Interface mutations in a minibinder against methylmalonyl-CoA epimerase

The surface that the binder covered on its target, a bacterial methylmalonyl-CoA epimerase, was made of helices, beta strands and nearby loops, and it mixed nonpolar side chains and histidines with charged residues. The binder was a helical miniprotein of 84 residues. Every structure and binding outcome described here was computed rather than measured.

Target sequence: MVKKVDHIAIAVKDIEQATTFYKQLGLDVSAVEEVPDQKVRVAFIPIGETHIELVEPMSKDSPISAFLEKRGEGLHHICLETDQIDHTVEHLQEQGVRMIDKSPRTGSRQTRIAFVHPKANAGVLTELVEHPDDKQSH

Starting binder sequence: SLSERLIELAERLSDADEEERDEIKDEAFELAVEMANDGEFDDYDEDDFDLSMFEAAFFAYFAGGSREYAHLAIDYLLDYYRRQ

The two are predicted to dock like this:
């Protein structure tokens, strides 16, 4: 079952400028990180148990650059956390929901993910995520 | 043209082994990014199934961080061009 909003990703042209609004709200903004494998720069803004991701392309050959060219700055995707992604994906398919993934795939940090086609959610690209069991002992 | 280069890559895929197929799809994805940034996809029919799936997977690649989404996008894009 879906547990929470995991994150909201926003594509921006200038990540340093884009953080201004969130700092004015009094929120903590992470240092900007480069993610060369994805050809993007990112900043994270924790809000409760969720976060906002601001994403800027590092170069023209990033898919984020293509997003900005076609759609402009704005909402890129939302991500919803489920504790049972296999069941969630199967159930959505049984309901006739158009899926990009017909079964979960491995995402970053050993997560399992699946994407719902934007037509199923008012034009919003929706990611489903299941985090690995975190049994960190200390 | 960029579309002609994609069709040539699709032809190479038919004879490729599994490792070659992955590398050819990586090359095709880099080309698709170039095409997207040049506006090649700005005016296409959003109701076309293959193009709709291509675009969704293309943007999902960033969100998921998986090479498999790039390849999924390419599978749909090449299917579209083979119909042309």
């Amino acid at each position: 079952m879906v547990k929470k909003v995991d994150h909201i990703a926003i594509a921006v042209k200038d990540i340093e400028q884009a953080t201004t609004f969130y700092k004015q709200l009094g929120l903590d903004v992470s240092a900007v990180e480069e993610v060369p494998d994805q050809k993007v720069r990112v900043a994270f803004i924790p809000i409760g148990e969720t976060h906002i991701e601001l994403v800027e392309p590092m170069s023209k050959d990033s898919p984020i650059s293509a997003f900005l060219e076609k759609r402009g700055e704005g909402l890129h995707h939302i991500c919803l956390e489920t504790d049972q992604i296999d069941h969630t994906v199967e159930h959505l398919q049984e309901q006739g929901v158009r899926m990009i993934d017909k079964s979960p795939r491995t995402g970053s940090r050993q997560t399992r993910i699946a994407f719902v086609h934007p037509k199923a959610n008012a034009g919003v690209l929706t990611e489903l995520v299941e985090h690995p069991d975190d049994k960190q002992s200390h | 043209s960029l579309s002609e280069r994609l069709i040539e890559l699709a032809e190479r895929l038919s004879d490729a082994d599994e490792e070659e197929r992955d590398e050819i799809k990586d090359e095709a994805f880099e080309l698709a990014v170039e095409m997207a940034n040049d506006g090649e996809f700005d005016d296409y029919d959003e109701d076309d199934f293959d193009l709709s799936m291509f675009e969704a997977a293309f943007f999902a690649y960033f969100a998921g961080g998986s090479r498999e989404y790039a390849h999924l996008a390419i599978d749909y894009l090449l299917d579209y061009y083979r119909r042309q």

In the starting model, binder helix 3 supplied most of the interface, reaching from the target helix bearing Pro63, Ile64, Ala66 and Phe67 to the strand residues His76, His77 and Phe115. Binder helix 2 also lay against that target helix, while helix 4 covered the region around the target's Ile100, Asp101 and Arg105. In each round, mutations were made in the best design so far, called the baseline, and the variant was compared with it.

1. The mutations D42W, Y61E and Y69H were together predicted to be strongly deleterious. In the baseline, binder Tyr61 rested on target Pro63, binder Tyr69 hydrogen-bonded to target Asp101, and binder Asp42 only grazed target Lys70. The variant could not be placed reliably on the target, so its contacts were unknown. Replacing the interface tyrosines was a plausible cause, but no mutation was tested separately.

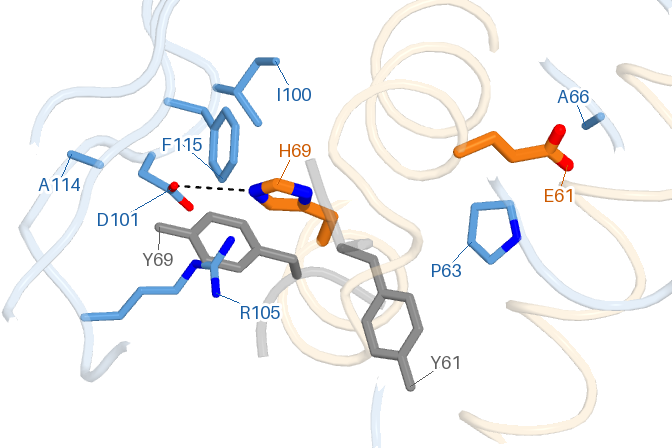
Y69H and Y61E near target Pro63, Asp101, Arg105 and Phe115, with old side chains in gray, new ones in orange and target residues in blue. The close-ups each come from a single predicted structure, whose polar contacts are dashed; the text follows the consensus of the predictions, so the two can differ.

2. F62I was predicted to boost binding, and the variant became the baseline. On binder helix 3, phenylalanine had reached the target's Val40, Val55, Ile64, His76 and His77, whereas isoleucine sat against Pro63, Ile64 and His76. Binder Tyr61 gained contact with target Gln38 and a hydrogen bond to the backbone of target Asp37. Binder Val33 shifted from target Asp61 to Pro63, and binder Asn37 let go of target Ser65. The more compact side chain may have allowed the helices to settle more favorably.

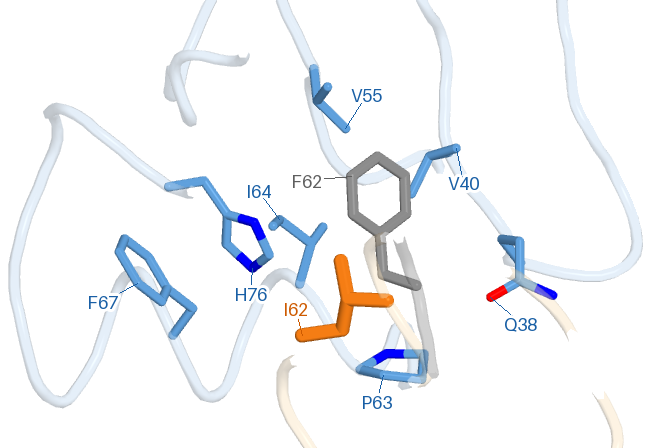
F62I among target Val40, Val55, Pro63, Ile64 and His76.

3. With I62L, the design came out behind in the prediction, so Ile62 stayed. Leucine touched the same target residues, Pro63, Ile64 and His76, but neighboring binder Tyr61 lost its contact with target Gln38. Because the two side chains are isomers of similar hydrophobicity, the difference probably lay in shape, with isoleucine branching closer to the backbone.

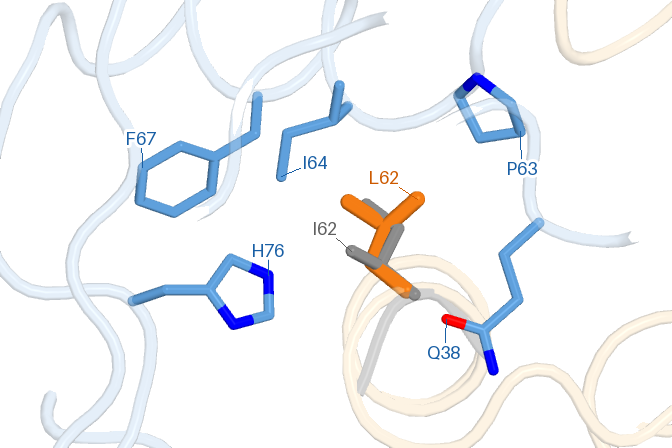
I62L beside target Gln38, Pro63, Ile64 and His76.

4. The combination of F59D, I62Y and G64W was far inferior by the score. Binder position 59 traded packing against target Phe67 for a salt bridge to Arg71. Tyrosine at 62 reached target Val40 and Val55 but left Pro63, and tryptophan at 64 met target Gly107, Ser108 and Ile113. Binder Val33 also left Pro63, and binder Tyr61 lost its hydrogen bond to target Asp37. The new contacts apparently could not offset the lost aromatic packing and the partial reversal of round 2, although the share of each mutation was unknown.

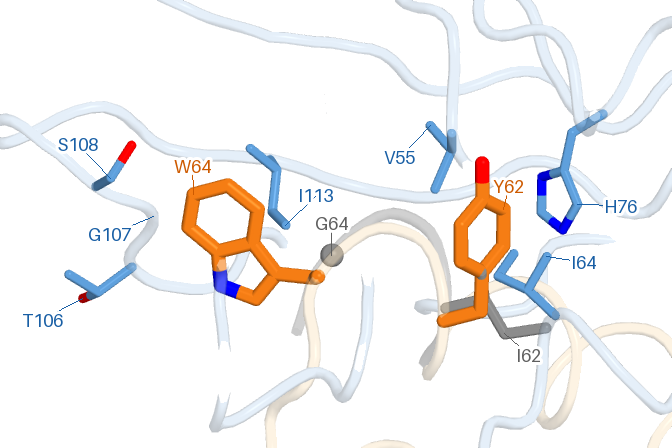
I62Y and G64W with target Val55, Ile64, His76, Gly107, Ser108 and Ile113.

5. Y69E alone was predicted to diminish binding sharply. The tyrosine, on binder helix 4, had hydrogen-bonded to target Asp101 while lying against Arg105, Ile113 and Phe115. No dependable complex emerged with glutamate. It offered no ring for that packing and would have brought a negative charge near Asp101, either of which could explain the result.

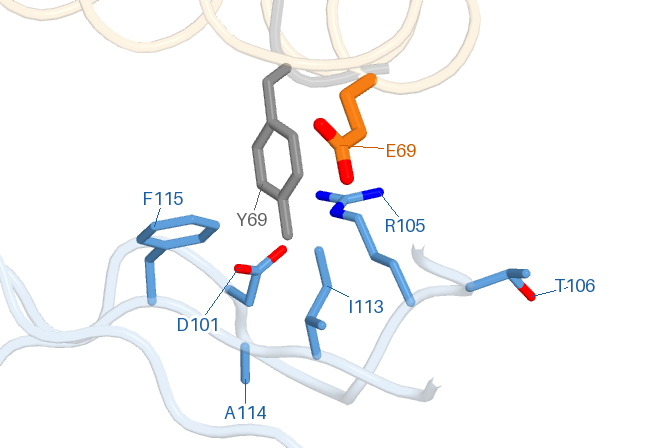
Y69E overlaid on the baseline pose, near target Asp101, Arg105, Ile113 and Phe115.

6. A variant carrying V33S, A56V and E68I came out far behind, and its position on the target was uncertain. Previously, binder Val33 had touched target Pro63, binder Ala56 had fitted against target Ile100 and His117, and binder Glu68 had formed a salt bridge with target Arg105. Lost nonpolar contact, crowding at position 56 and removal of the charge pair were all possible causes.

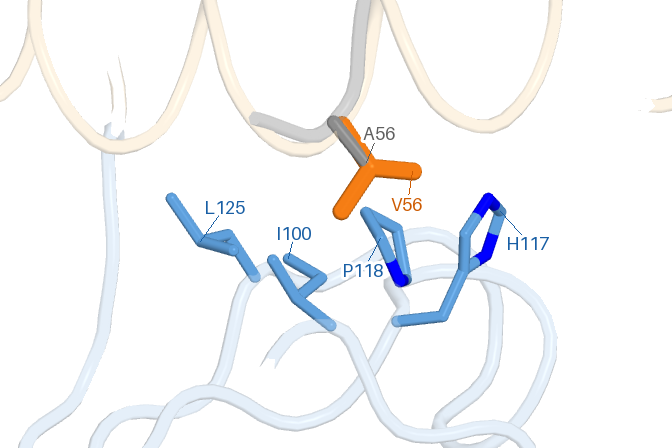
A56V overlaid on the baseline pose, beside target Ile100, His117, Pro118 and Leu125.

7. The single mutation A56K was predicted to be highly deleterious. Alanine had presented just a methyl group from helix 3 to target Ile100 and His117, and the lysine variant gave no trustworthy binding arrangement. The site probably lacked room for a long side chain, especially one whose charge needs access to water.

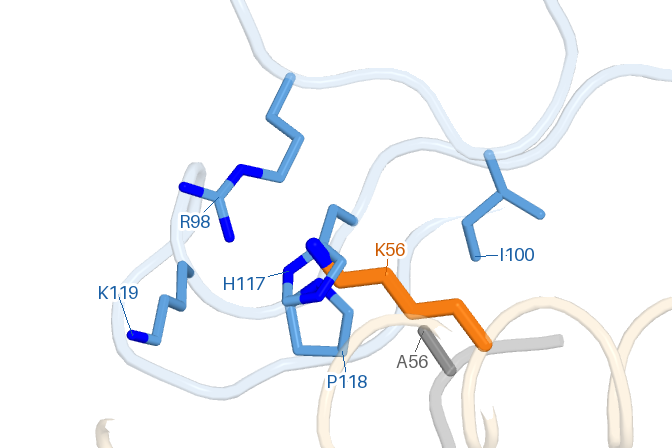
A56K superimposed on the baseline pose, with target Arg98, Ile100, His117 and Lys119.

8. Together, I62N, G64W and Y69W were greatly inferior by the score. The variant had no well-defined pose, leaving only the old contacts as a guide. Asparagine put a polar amide where isoleucine had met target Pro63 and Ile64. The tryptophans both added bulk near target Ile113 and Phe115, and the one at 69 removed the hydroxyl suited to target Asp101. Any of these changes could have contributed.

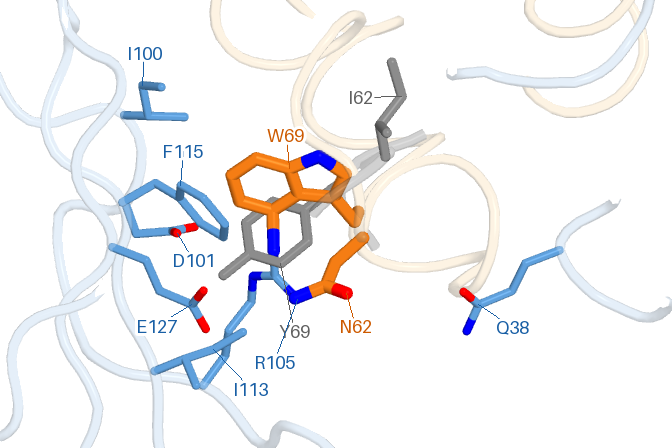
Y69W and I62N with target Gln38, Asp101, Arg105, Ile113 and Phe115.

9. V33I, A36S and S52Y were jointly predicted to diminish binding greatly. On binder helix 2, Val33 had contacted target Pro63 and Ala36 had brushed target Ala66. On helix 3, Ser52 had hydrogen-bonded to target His117 through both backbone and side chain. Each replacement was larger and might have disturbed the fit, but the modelled complex was too uncertain to show how.

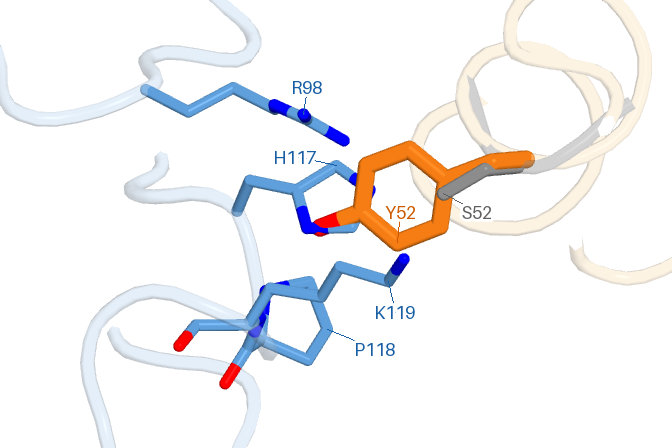
S52Y placed on the baseline pose, near target Arg98, His117, Pro118 and Lys119.

10. Y61I left the design far behind in the prediction. The binder's tyrosine had lain against target Gln38 and Pro63 and hydrogen-bonded to the backbone of target Asp37. Isoleucine has neither that reach nor a hydroxyl, which may be why no reliable pose was found. The residue favored at position 62 thus did not suit its immediate neighbor.

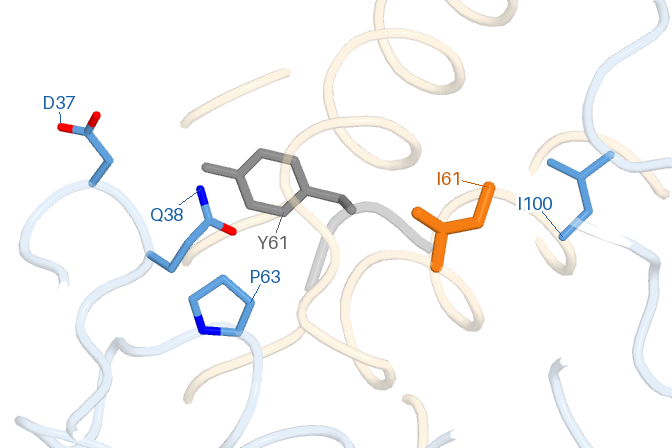
Y61I overlaid on the baseline pose, beside target Asp37, Gln38 and Pro63.

11. Y69R was predicted to be severely deleterious, and the binder's placement was again unresolved. Arginine could in principle have paired with target Asp101, but it would also have approached target Arg105. Since both charges had now fared poorly here, the site seemed to favor tyrosine's neutral ring against target Ile113 and Phe115, combined with its hydrogen bond.

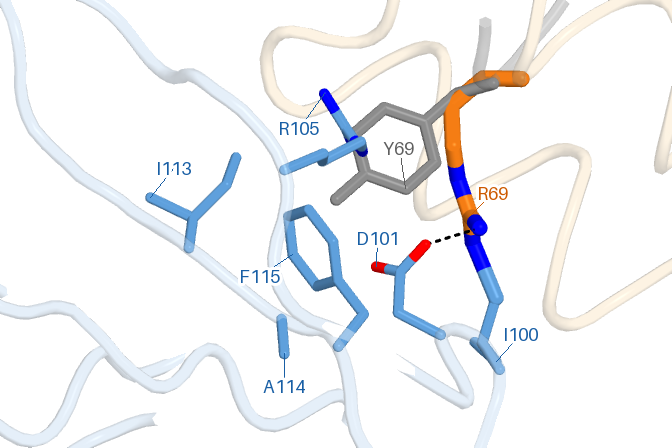
Y69R among target Ile100, Asp101, Arg105, Ile113 and Phe115.

12. The set F41N, S52P and A56F was much inferior by the score and yielded no credible docking. In the baseline, the backbone of binder loop residue Phe41 had hydrogen-bonded to target Lys70. Proline at 52 lacked both the hydroxyl and the backbone NH that serine could offer target His117, and phenylalanine at 56 was probably too large beside target Ile100. The effects were not separable, but every enlargement of Ala56 had accompanied a large setback.

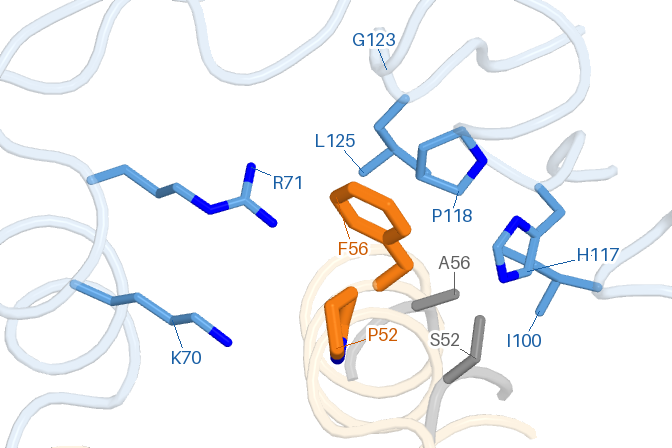
A56F and S52P superimposed on the baseline pose, with target Ile100, His117, Pro118 and Leu125.

13. L31I, F59W and G64S were together predicted to be beneficial, and all three entered the baseline. Tryptophan at 59 kept the contact with target Phe67 and extended to Ala66. Serine at 64 rested on target Phe115, which glycine had only skimmed, while position 31 on helix 2 made no lasting target contact before or after. Binder Phe49 and Met53 lost contact with target Arg98, and binder Tyr61 lost its hydrogen bond to target Asp37. Fuller packing along helix 3 may have outweighed these losses, but no single mutation could be credited.

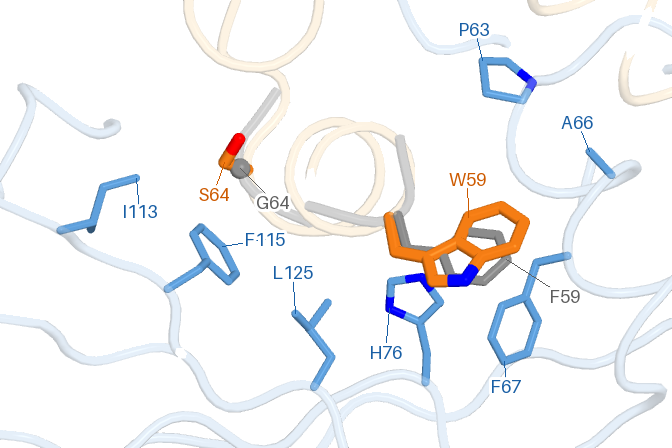
F59W and G64S against target Ala66, Phe67, Ile113 and Phe115.

14. The mutations I7L, E40A and L78I were predicted to be neutral as a group and were not retained. They lay in binder helix 1, a loop and helix 4, respectively. Neither the old nor the new residues engaged the target consistently, in keeping with the outcome.

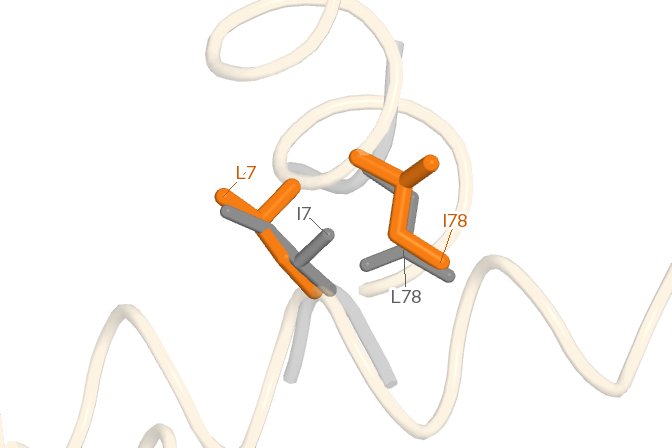
I7L and L78I in the binder, with no target residue near enough to be drawn.

15. D38E came out about level with the baseline, which was kept. This mutation on binder helix 2 preserved the negative charge and added one methylene group, and neither side chain made persistent contact with the target.

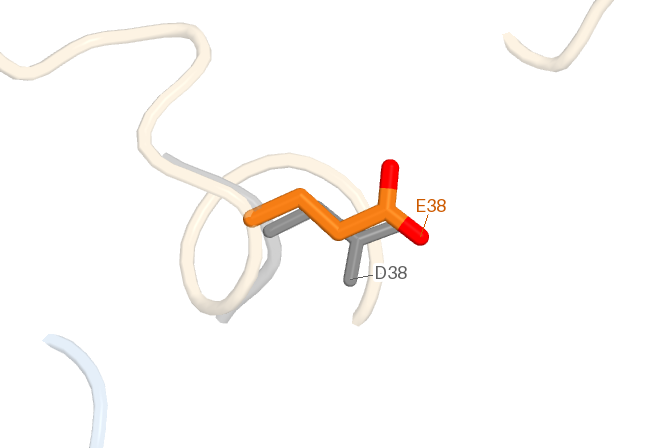
D38E in the binder, with no target residue close enough to appear.

16. Combining E46T, A57G and I62S was predicted to diminish binding. Binder position 46 kept its backbone hydrogen bond to target Lys119, and position 57 still only grazed target Ile100. Serine at 62 retained target Pro63 and hydrogen-bonded to His76, but gave up packing against Ile64 and His76. Backbone hydrogen bonding to target Gln38 moved from binder positions 61 and 62 to Ser64, and binder Val33 lost target Pro63. The polar contact was probably a poor exchange for nonpolar packing, though glycine at 57 may also have destabilized helix 3.

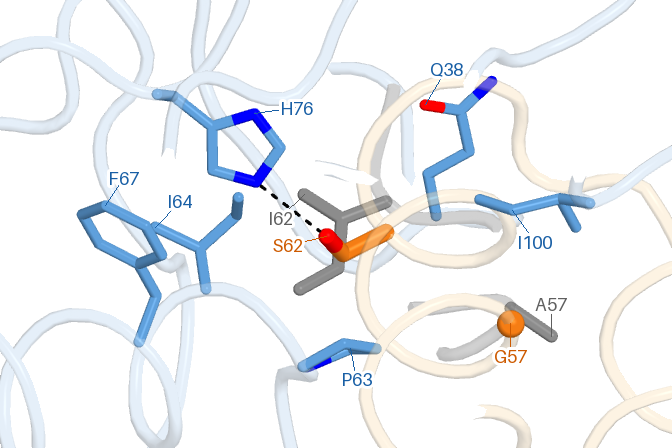
I62S and A57G near target Gln38, Pro63, Ile64, His76 and Ile100.

17. On its own, I7L was essentially equivalent by the score and was not carried forward. As in round 14, this helix 1 position formed no stable contact with the target, and the binder appeared to tolerate either isomer.

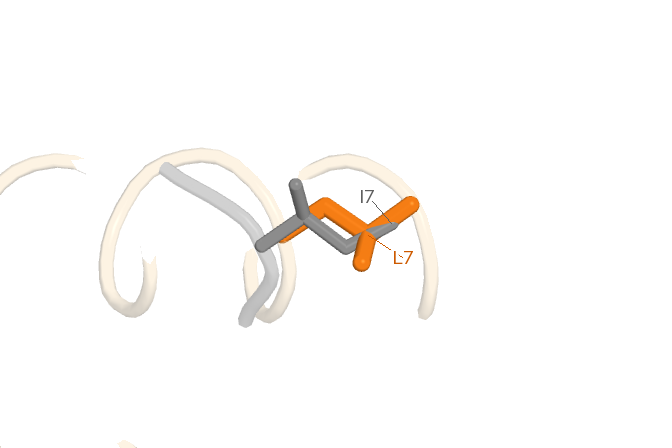
I7L in the binder, with no target residue within drawing range.

18. S52Y, now tested alone, was predicted to be deleterious. Tyrosine kept the backbone hydrogen bond to target His117, lay against that residue and gained a hydrogen bond to target Arg98. However, serine's side-chain bond to His117 disappeared, as did the backbone bonds from binder Glu46 to target Lys119 and from binder Tyr61 to target Gln38. The larger ring may have nudged the binder out of register. The setback was milder than in round 9, but both the baseline and the accompanying mutations differed.

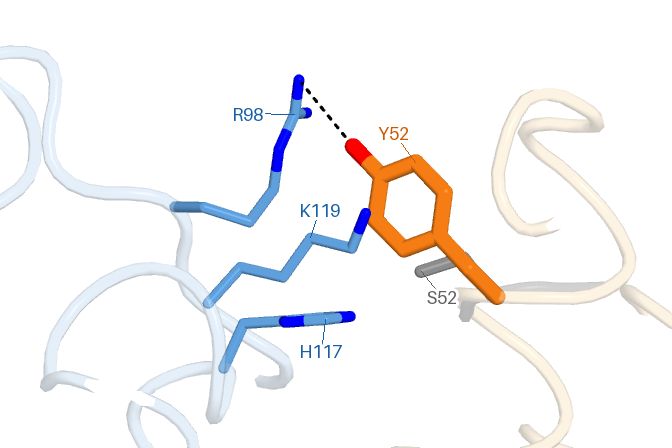
S52Y beside target Arg98, His117 and Lys119.

The best design was the baseline established in round 13, which carried L31I, F59W, F62I and G64S. It came out far ahead of the starting binder in the prediction, and its interface was modelled with confidence.

Final binder sequence: SLSERLIELAERLSDADEEERDEIKDEAFEIAVEMANDGEFDDYDEDDFDLSMFEAAFWAYIASGSREYAHLAIDYLLDYYRRQ

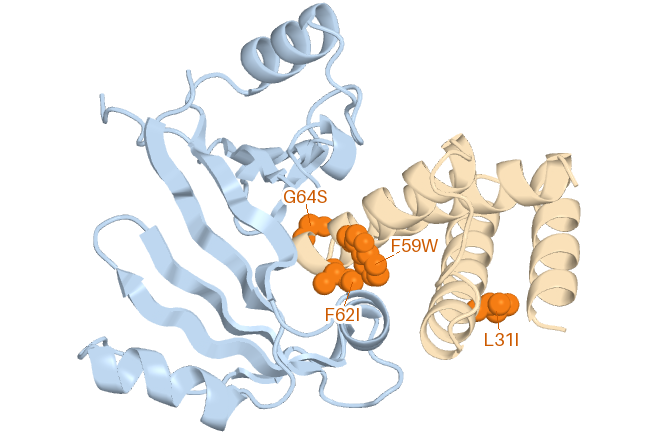
The whole final complex, with the target in pale blue, the binder in pale orange and the side chains that differ from the start as orange spheres.

Against this target, the predictions favored an interface carried by a closely fitted helix 3. At binder position 62, isoleucine was preferred to phenylalanine or leucine against target Pro63, Ile64 and His76. Aromatic residues at binder positions 58, 59 and 61 covered the target helix from Pro63 to Phe67, with Trp59 favored as part of a set that included Ser64 and Ile31. Small residues suited the close approaches, notably binder Ser52 and Ala56 at target His117, while binder Ala60, Ala63 and Ser64 lay against target Phe115. On helix 4, the predictions favored keeping Tyr69 for its packing and its hydrogen bond to target Asp101, beside the salt bridge from binder Glu68 to target Arg105.

The predictions disfavored bulk at binder positions 52 and 56, charge at 69 and loss of the tyrosine at 61. Polar residues at 62 and aspartate at 59 also fared poorly, although only in combination with other mutations. Changes confined to positions away from the interface made little difference, and new hydrogen bonds or salt bridges brought no predicted advantage when the existing fit was disturbed.